# Minibinder variants against Anaphase-promoting complex subunit 10

The target is Anaphase-promoting complex subunit 10 from Saccharomycetales.

Target sequence: MSEKPTFTEGLEEVEELGLTDLGSLAHWSVSSHKTGCGVEALRSDDHQLFWQSDGPQPHHLDIHFSKRVSIERVSIYTDYELDESYTPSKIKILAGSGYHDLLEVTEVDLDEPQGWTHLVLDGLREDGVLKTYLLRLLIPANHQHGKDTHLRAVKVYGPRKHMVMDDSIFTFTTPQMFSEQVIR

Starting binder sequence: SDIDMSKYNVYRVRVYQPGKPYPTYIIVLFNDDGSEAYRIVIERDEVGGRSRFIYRIYDADGRLIYYREEIQ

Computed backbone of the complex, before any changes:
């Protein structure tokens, strides 16, 4: 029997929370692509399709909005079993107003992923969201020292309509050390 | 060696990956000029039926400067 994932494994949580898919509000572009394996695959619900780079590392996907948006979640579909050395091992999230002021918000190391990786952006502010015009997913490295990369889907979601506040979850999952203003 | 988080712009991300039961917490502290000052990575696993939290702090050069485990 395979191990059962938590409620965040697929996109089921998005449907339950009513998060808004922001993808249609943006212009999507990639750093490079093999003919027939371009940016359109990232917007498709057919996860057999993929974007494949064909230029130098690092590779990137840009999602550029015409107005500043609030982003709560970025979900990235990869499949190490199918893609092996084309599977990203590290993805950096950058945000800014344009190409010249992009700043890294975070990075994630992927451990032989097969499915959705969810980046929930709690942000700096009490509203718990990232506000930006341009979102970049930067891919500096792949598994097995691969040079070209695959992504099979990317979703970008805005804030949920109803914010569910469960302080016990945050207390349990956010260790007391990081609620303090000074770390020793 | 103390880190005063109030002196930085703080970004927090929870990362859920397939097949993993707990998220990774990533907290990045930025200087006013936008450069990264520190990166805090918190992971959770189970040891003997109890939760273990693992804290790592990296400086701007990516060097591990703090490590702690806490069992609840």
């Amino acid at each position: 029997m395979s191990e059962k994932p938590t409620f965040t494994e697929g996109l089921e949580e998005v449907e339950e929370l009513g998060l808004t898919d922001l993808g249609s509000l943006a212009h999507w572009s990639v750093s490079s692509h093999k003919t027939g394996c371009g940016v359109e695959a990232l917007r498709s619900d057919d996860h057999q399709l993929f974007w494949q780079s064909d230029g130098p590392q690092p590779h990137h996907l840009d999602i550029h909005f015409s107005k500043r948006v609030s982003i709560e979640r970025v979900s990235i579909y990869t499949d190490y079993e199918l893609d092996e050395s084309y599977t990203p091992s590290k993805i950096k999230i950058l945000a800014g107003s344009g190409y010249h002021d992009l700043l890294e918000v975070t990075e994630v190391d992927l451990d032989e992923p097969q499915g959705w990786t969810h980046l929930v952006l709690d942000g700096l502010r009490e509203d718990g969201v990232l506000k930006t015009y341009l979102l970049r997913l930067l891919i500096p490295a792949n598994h097995q020292h691969g040079k070209d990369t695959h992504l099979r889907a990317v979703k970008v979601y805005g804030p949920r309509k109803h914010m569910v506040m469960d302080d016990s979850i945050f207390t349990f999952t956010t260790p007391q050390m990081f609620s303090e203003q000074v770390i020793r | 060696s103390d880190i005063d988080m109030s002196k930085y712009n703080v970004y927090r991300v929870r990362v859920y990956q397939p097949g993993k039961p707990y998220p990774t917490y990533i907290i990045v502290l930025f200087n006013d000029d936008g450069s990264e000052a520190y990166r805090i990575v918190i992971e959770r696993d189970e040891v003997g039926g109890r939760s273990r939290f693992i804290y790592r702090i990296y400086d701007a050069d990516g060097r591990l400067i703090y490590y702690r485990e806490e069992i609840q």

Every structure and change in binding described here is predicted by computation, not measured.

## The binder's central strands

Round 1 tries F30M, where binder Phe30 grazes target Glu104 and Val105. Predicted binding stays put. Methionine only brushes Glu104, so one marginal contact seems to replace another. The starting design remains the running best.

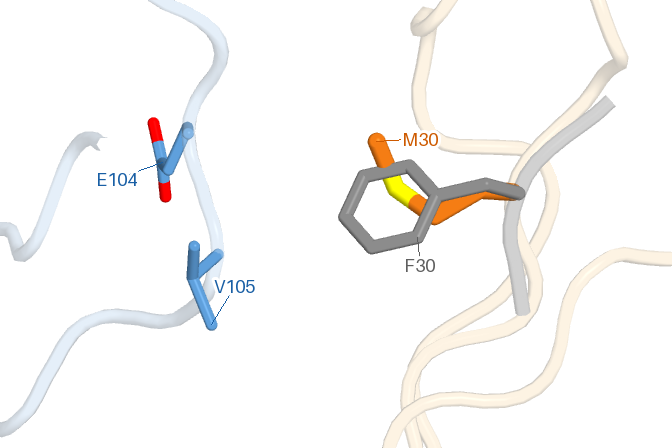
F30M beside target Glu104 and Val105, with the old side chain gray, the new one orange and target residues blue. Dashes in these pictures mark polar contacts in a single prediction; some don't hold up in repeat predictions, and the text doesn't count them.

Round 2 tries I42L, where binder Ile42 rests on target Pro175 and Phe178. Modelled binding comes out about equal to the running best. Leucine makes no lasting contact, suggesting that this packing is dispensable. Ile42 stays.

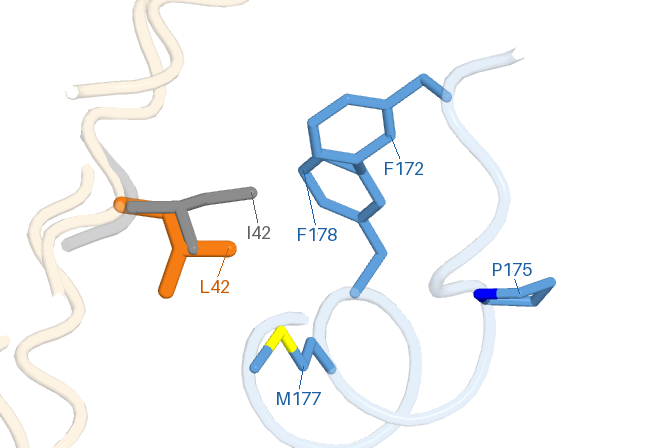
I42L with target Phe172, Pro175, Met177 and Phe178.

Round 3 combines I26V/Y55R. Binder Ile26 skims target Thr106 and Glu107, while binder Tyr55 lies against target Pro175, Met177 and Phe178. Predicted recognition improves, making this the running best. Val26 remains peripheral, Arg55 has no stable partner, and the binder shifts, parting its Ile27 from target Phe178. These contacts do not explain the gain, and neither swap can be credited alone.

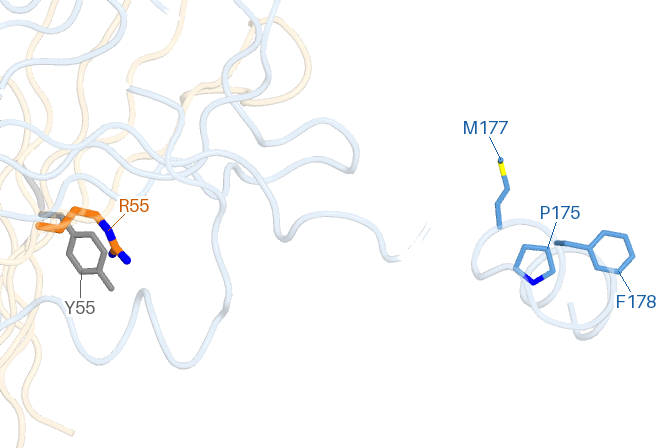
Y55R with target Pro175, Met177 and Phe178.

## The pairing strand and its adjoining loop

Round 4 combines R14H/Y16K. Binder Arg14 and Tyr16 pair through their backbones with target Val120 and His118 and pack against that strand, and Arg14 forms a salt bridge with target Asp122. The prediction is that binding weakens greatly, and neither swap is kept.

The backbone pairing survives, but His14 offers Asp122 only a hydrogen bond. Lys16 gains a salt bridge to target Glu13 while sitting near target Arg73. The lost charge pair, the new repulsion or the missing tyrosine ring could each contribute.

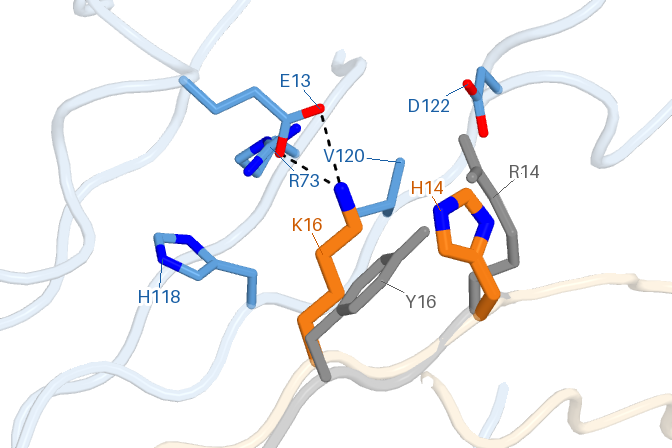
R14H/Y16K with target Glu13, Arg73, His118, Val120 and Asp122.

Round 5 tries P18A in the binder loop, where Pro18 nestles against the target from Pro113 to Thr117. Computed affinity is down, so Pro18 stays. The binder shifts, and alanine makes a backbone hydrogen bond with target Trp116 but loses the broad packing. A methyl group probably covers too little of this surface.

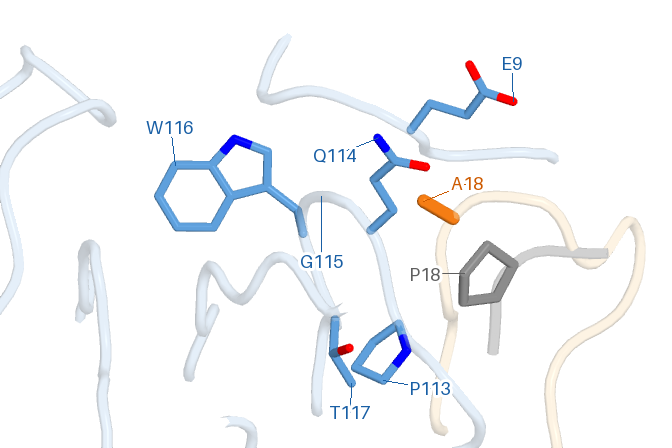
P18A with target Glu9 and Pro113 through Thr117.

Round 6 tries R12Y. Binder Arg12 lies against target Asp122 and Leu124, forming a salt bridge with the aspartate. Predicted affinity turns out lower, and the swap is dropped. Tyrosine settles on target Gly123 instead, and losing the positive charge beside Asp122 is a likely cost.

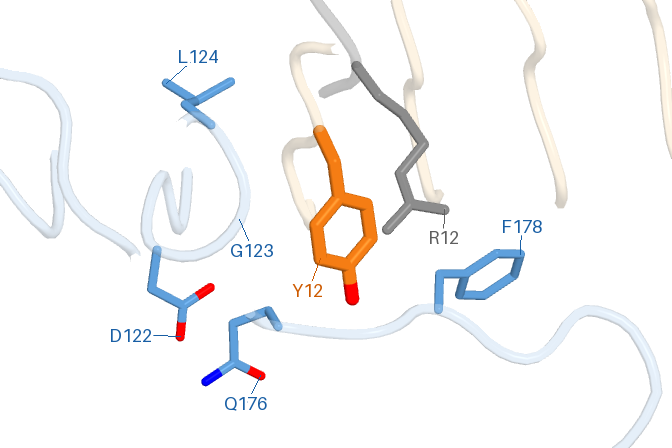
R12Y with target Asp122, Gly123 and Leu124.

Round 7 tries Y11N, where binder Tyr11 leans on target Val105 and Leu130. Modelled binding goes up, and this becomes the running best. The binder repositions, with Asn11 hydrogen bonding to the backbone of target Val105 and touching Leu124. A compact polar residue may suit this exposed backbone better than a bulky ring, though contacts also change elsewhere.

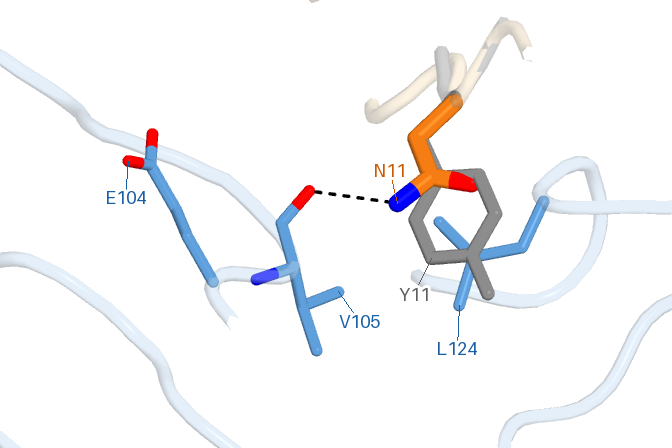
Y11N with target Glu104, Val105 and Leu124, the old binder overlaid on the new pose.

Round 8 tries V13S, where binder Val13 sits among target Thr106, Leu119 and Leu121. Predicted binding comes out far weaker than for the running best, so Val13 stays. Serine hydrogen bonds to Thr106 and still touches Leu121, but both it and binder Val15 lose Leu119. A hydroxyl is probably a poor substitute for nonpolar bulk beside these leucines.

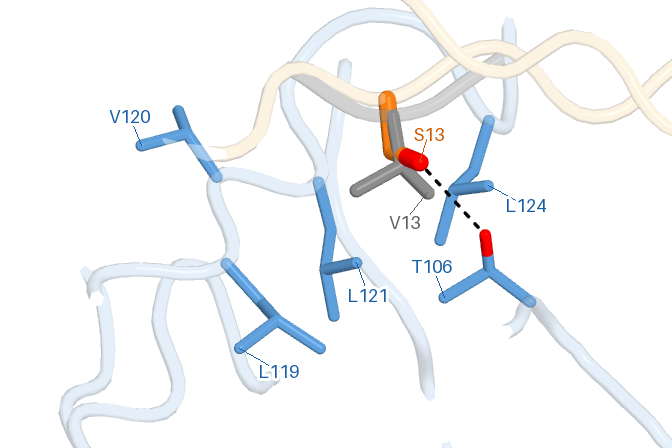
V13S with target Thr106, Leu119 and Leu121.

## The loop facing target Glu104 and Glu107

Round 9 tries E36K, where binder Glu36 lies near target Glu104 and Glu107. Computed recognition improves, and the variant becomes the running best. Lysine forms salt bridges with both glutamates, and binder Arg39 gains a hydrogen bond to the Glu107 backbone. Turning repulsion into attraction apparently outweighs the nearness of target Lys92.

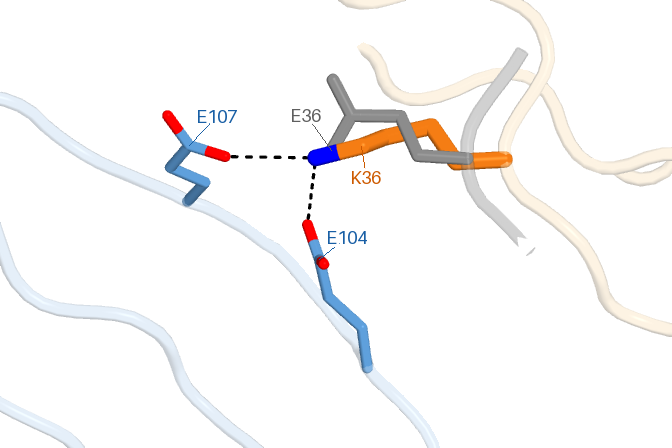
E36K with target Glu104 and Glu107.

## The binder's amino terminus

Round 10 tries S1Q, where binder Ser1 brushes target Ile183 and Arg184. The swap is expected to leave binding about unchanged and is not kept. Glutamine touches the same residues just as lightly, so its extra reach seems to add little.

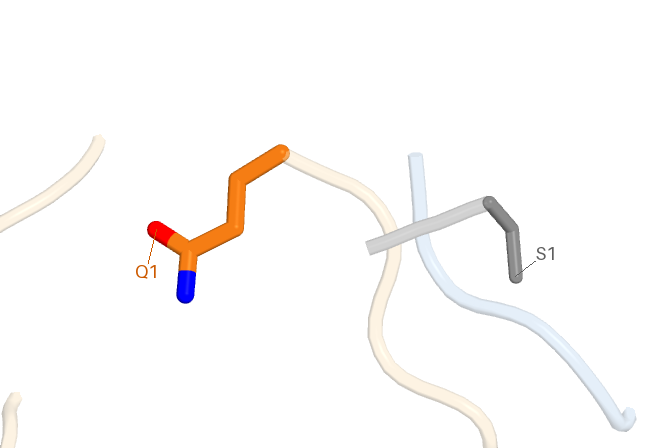
S1Q, with the old binder overlaid on the new pose and no target residue near enough to draw.

Round 11 tries I3L, where binder Ile3 just reaches target Ile183. Predicted affinity is flat, and Ile3 stays. Leucine makes a backbone hydrogen bond with Ile183, which may be worth little between chain ends.

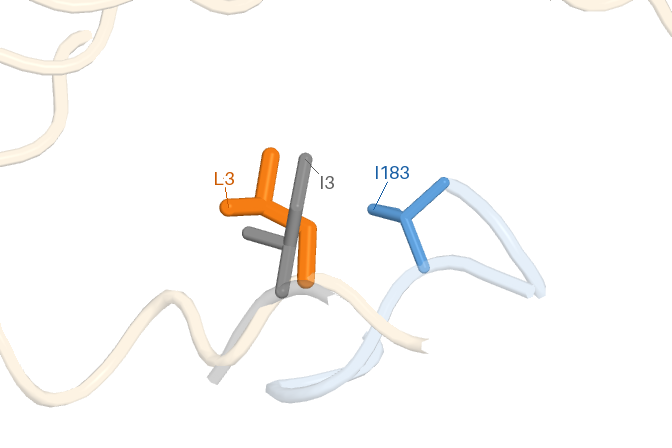
I3L with target Ile183.

## The ends of the pairing strand

Round 12 tries P18Q, with binder Pro18 now covering target Pro113 through Trp116. Modelled affinity turns out essentially unchanged, so proline stays. Glutamine lies against target Thr8, Gly115 and Trp116 and hydrogen bonds to the Trp116 backbone, while binder Gln17 changes partners. Unlike alanine, glutamine appears large enough to replace the packing it removes.

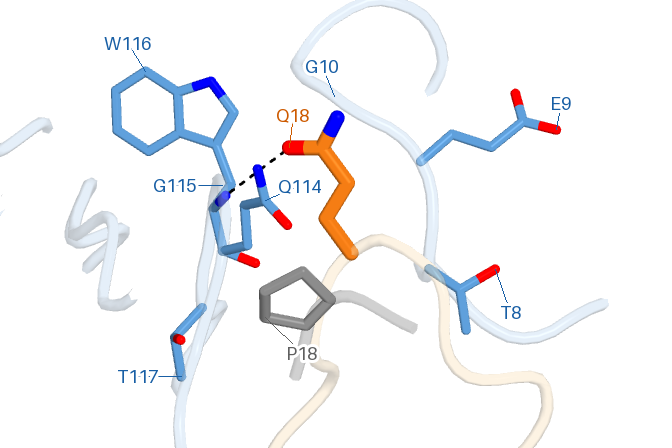
P18Q with target Thr8, Gly115, Trp116 and their neighbours.

Round 13 combines S1Q/N11T. Binder Ser1 grazes the target's tail, while binder Asn11 touches target Leu124 and hydrogen bonds to the backbones of Val105 and Arg125. Predicted binding holds level, and neither swap is kept. Gln1 has no lasting contact. Thr11 retains the Val105 bond and packs against all three residues, consistent with a preference for small polar side chains here.

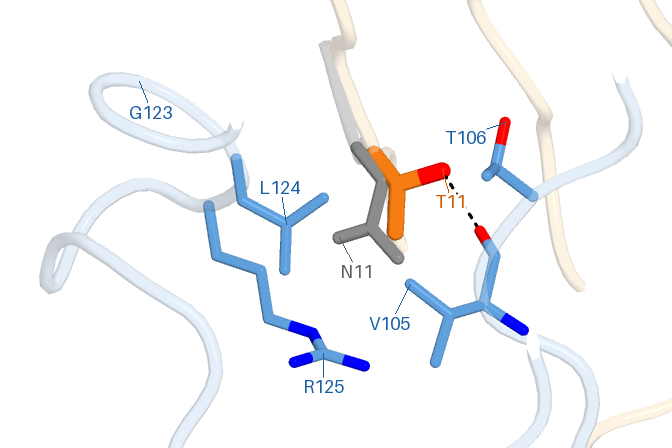
N11T with target Val105, Leu124 and Arg125.

## The rim and the target's tail

Round 14 combines P21I/R44Q, at binder loop and strand positions with no stable target contact. Computed binding comes out about equal to the running best, which stands. Neither new residue engages the target, the likely reason for the tie.

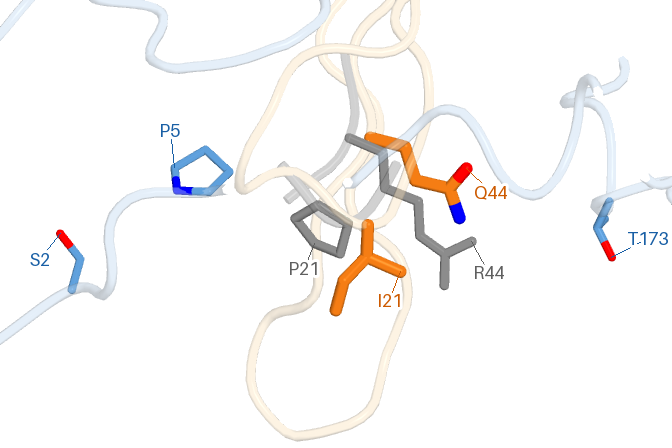
P21I/R44Q with target Ser2, Pro5 and Thr173.

Round 15 tries D2E, where binder Asp2 forms a salt bridge with target Arg184. Predicted recognition roughly matches the running best, and Asp2 stays. Glutamate keeps the charge but loses the bridge, and binder Met5 and Tyr25 lose their packing on the target's tail. These contacts appear to contribute little.

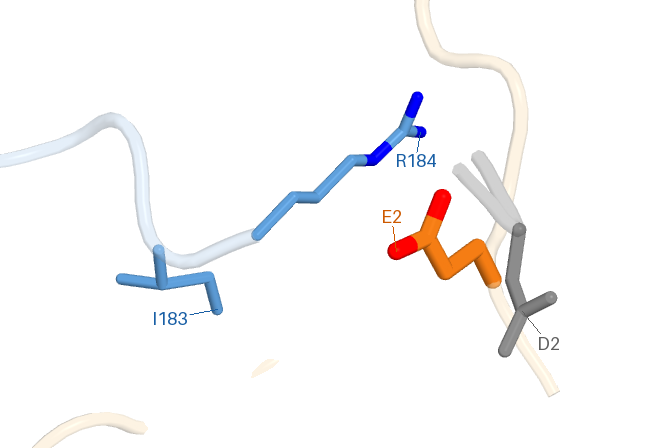
D2E with target Ile183 and Arg184.

Round 16 combines D2Q/F53I. Binder Asp2 pairs with target Arg184, while binder Phe53 now has no steady partner. The prediction is for little change in binding, and neither swap is kept. Neither new residue holds a contact, and binder Met5 and Tyr25 again disengage, supporting a minor role for the tail.

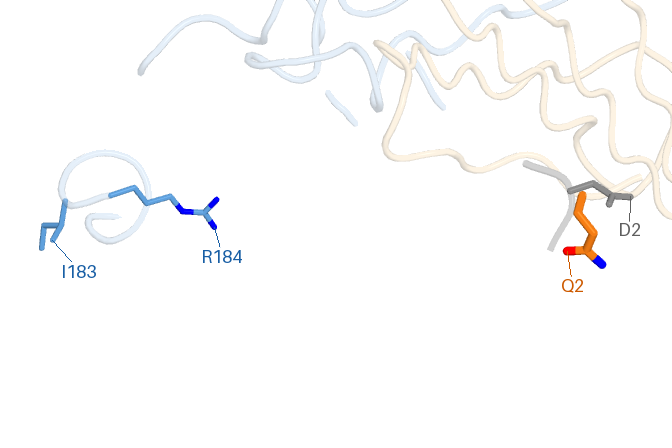
D2Q with target Ile183 and Arg184.

Round 17 tries R44S, where binder Arg44 makes no persistent target contact. Modelled affinity is flat, so the running best stands. Serine, like glutamine before it, finds no partner, suggesting that this position lies outside the working interface.

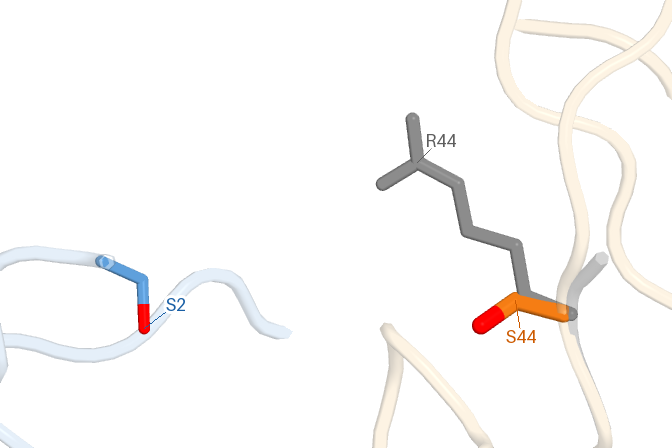
R44S with target Ser2.

## The whole interface

The overall best is the round 9 design, carrying Y11N/I26V/E36K/Y55R. It is predicted to bind far better than the start, and its interface is modelled with confidence.

Final binder sequence: SDIDMSKYNVNRVRVYQPGKPYPTYVIVLFNDDGSKAYRIVIERDEVGGRSRFIRRIYDADGRLIYYREEIQ

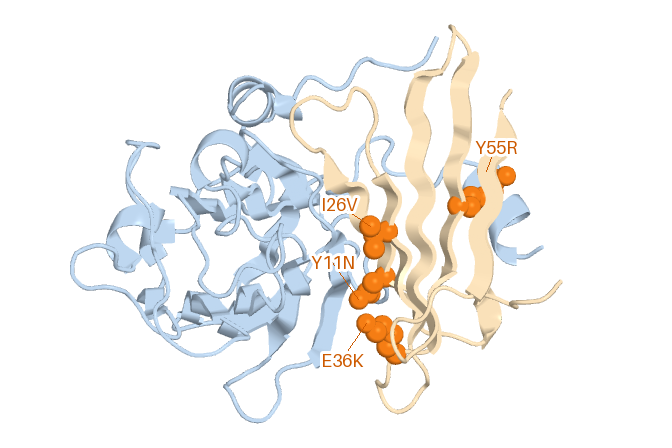
The final complex, with the target pale blue, the binder pale orange and side chains that differ from the start as orange spheres.

The predictions favor a binder strand that pairs with the target backbone from His118 to Arg125. Binder position 13 needs a hydrophobic side chain such as valine against target Leu119 and Leu121. Binder position 11 suits asparagine or threonine, either of which can bond to the target's Val105 backbone. Arginine is favored at binder position 12, although its salt bridge is absent from the final model. Binder Arg14 and Tyr16, facing target Asp122 and His118, are best kept as a pair, since they are only tested together.

Around that strand, the predictions favor a positive charge at binder position 36, facing target Glu104 and Glu107, and proline or glutamine at binder position 18 to cover the target near Trp116. The binder's amino terminus and rim tolerate the swaps tried. The choices to avoid on the binder are serine at 13, alanine at 18, tyrosine at 11 or 12, the R14H/Y16K combination and a negative charge at 36.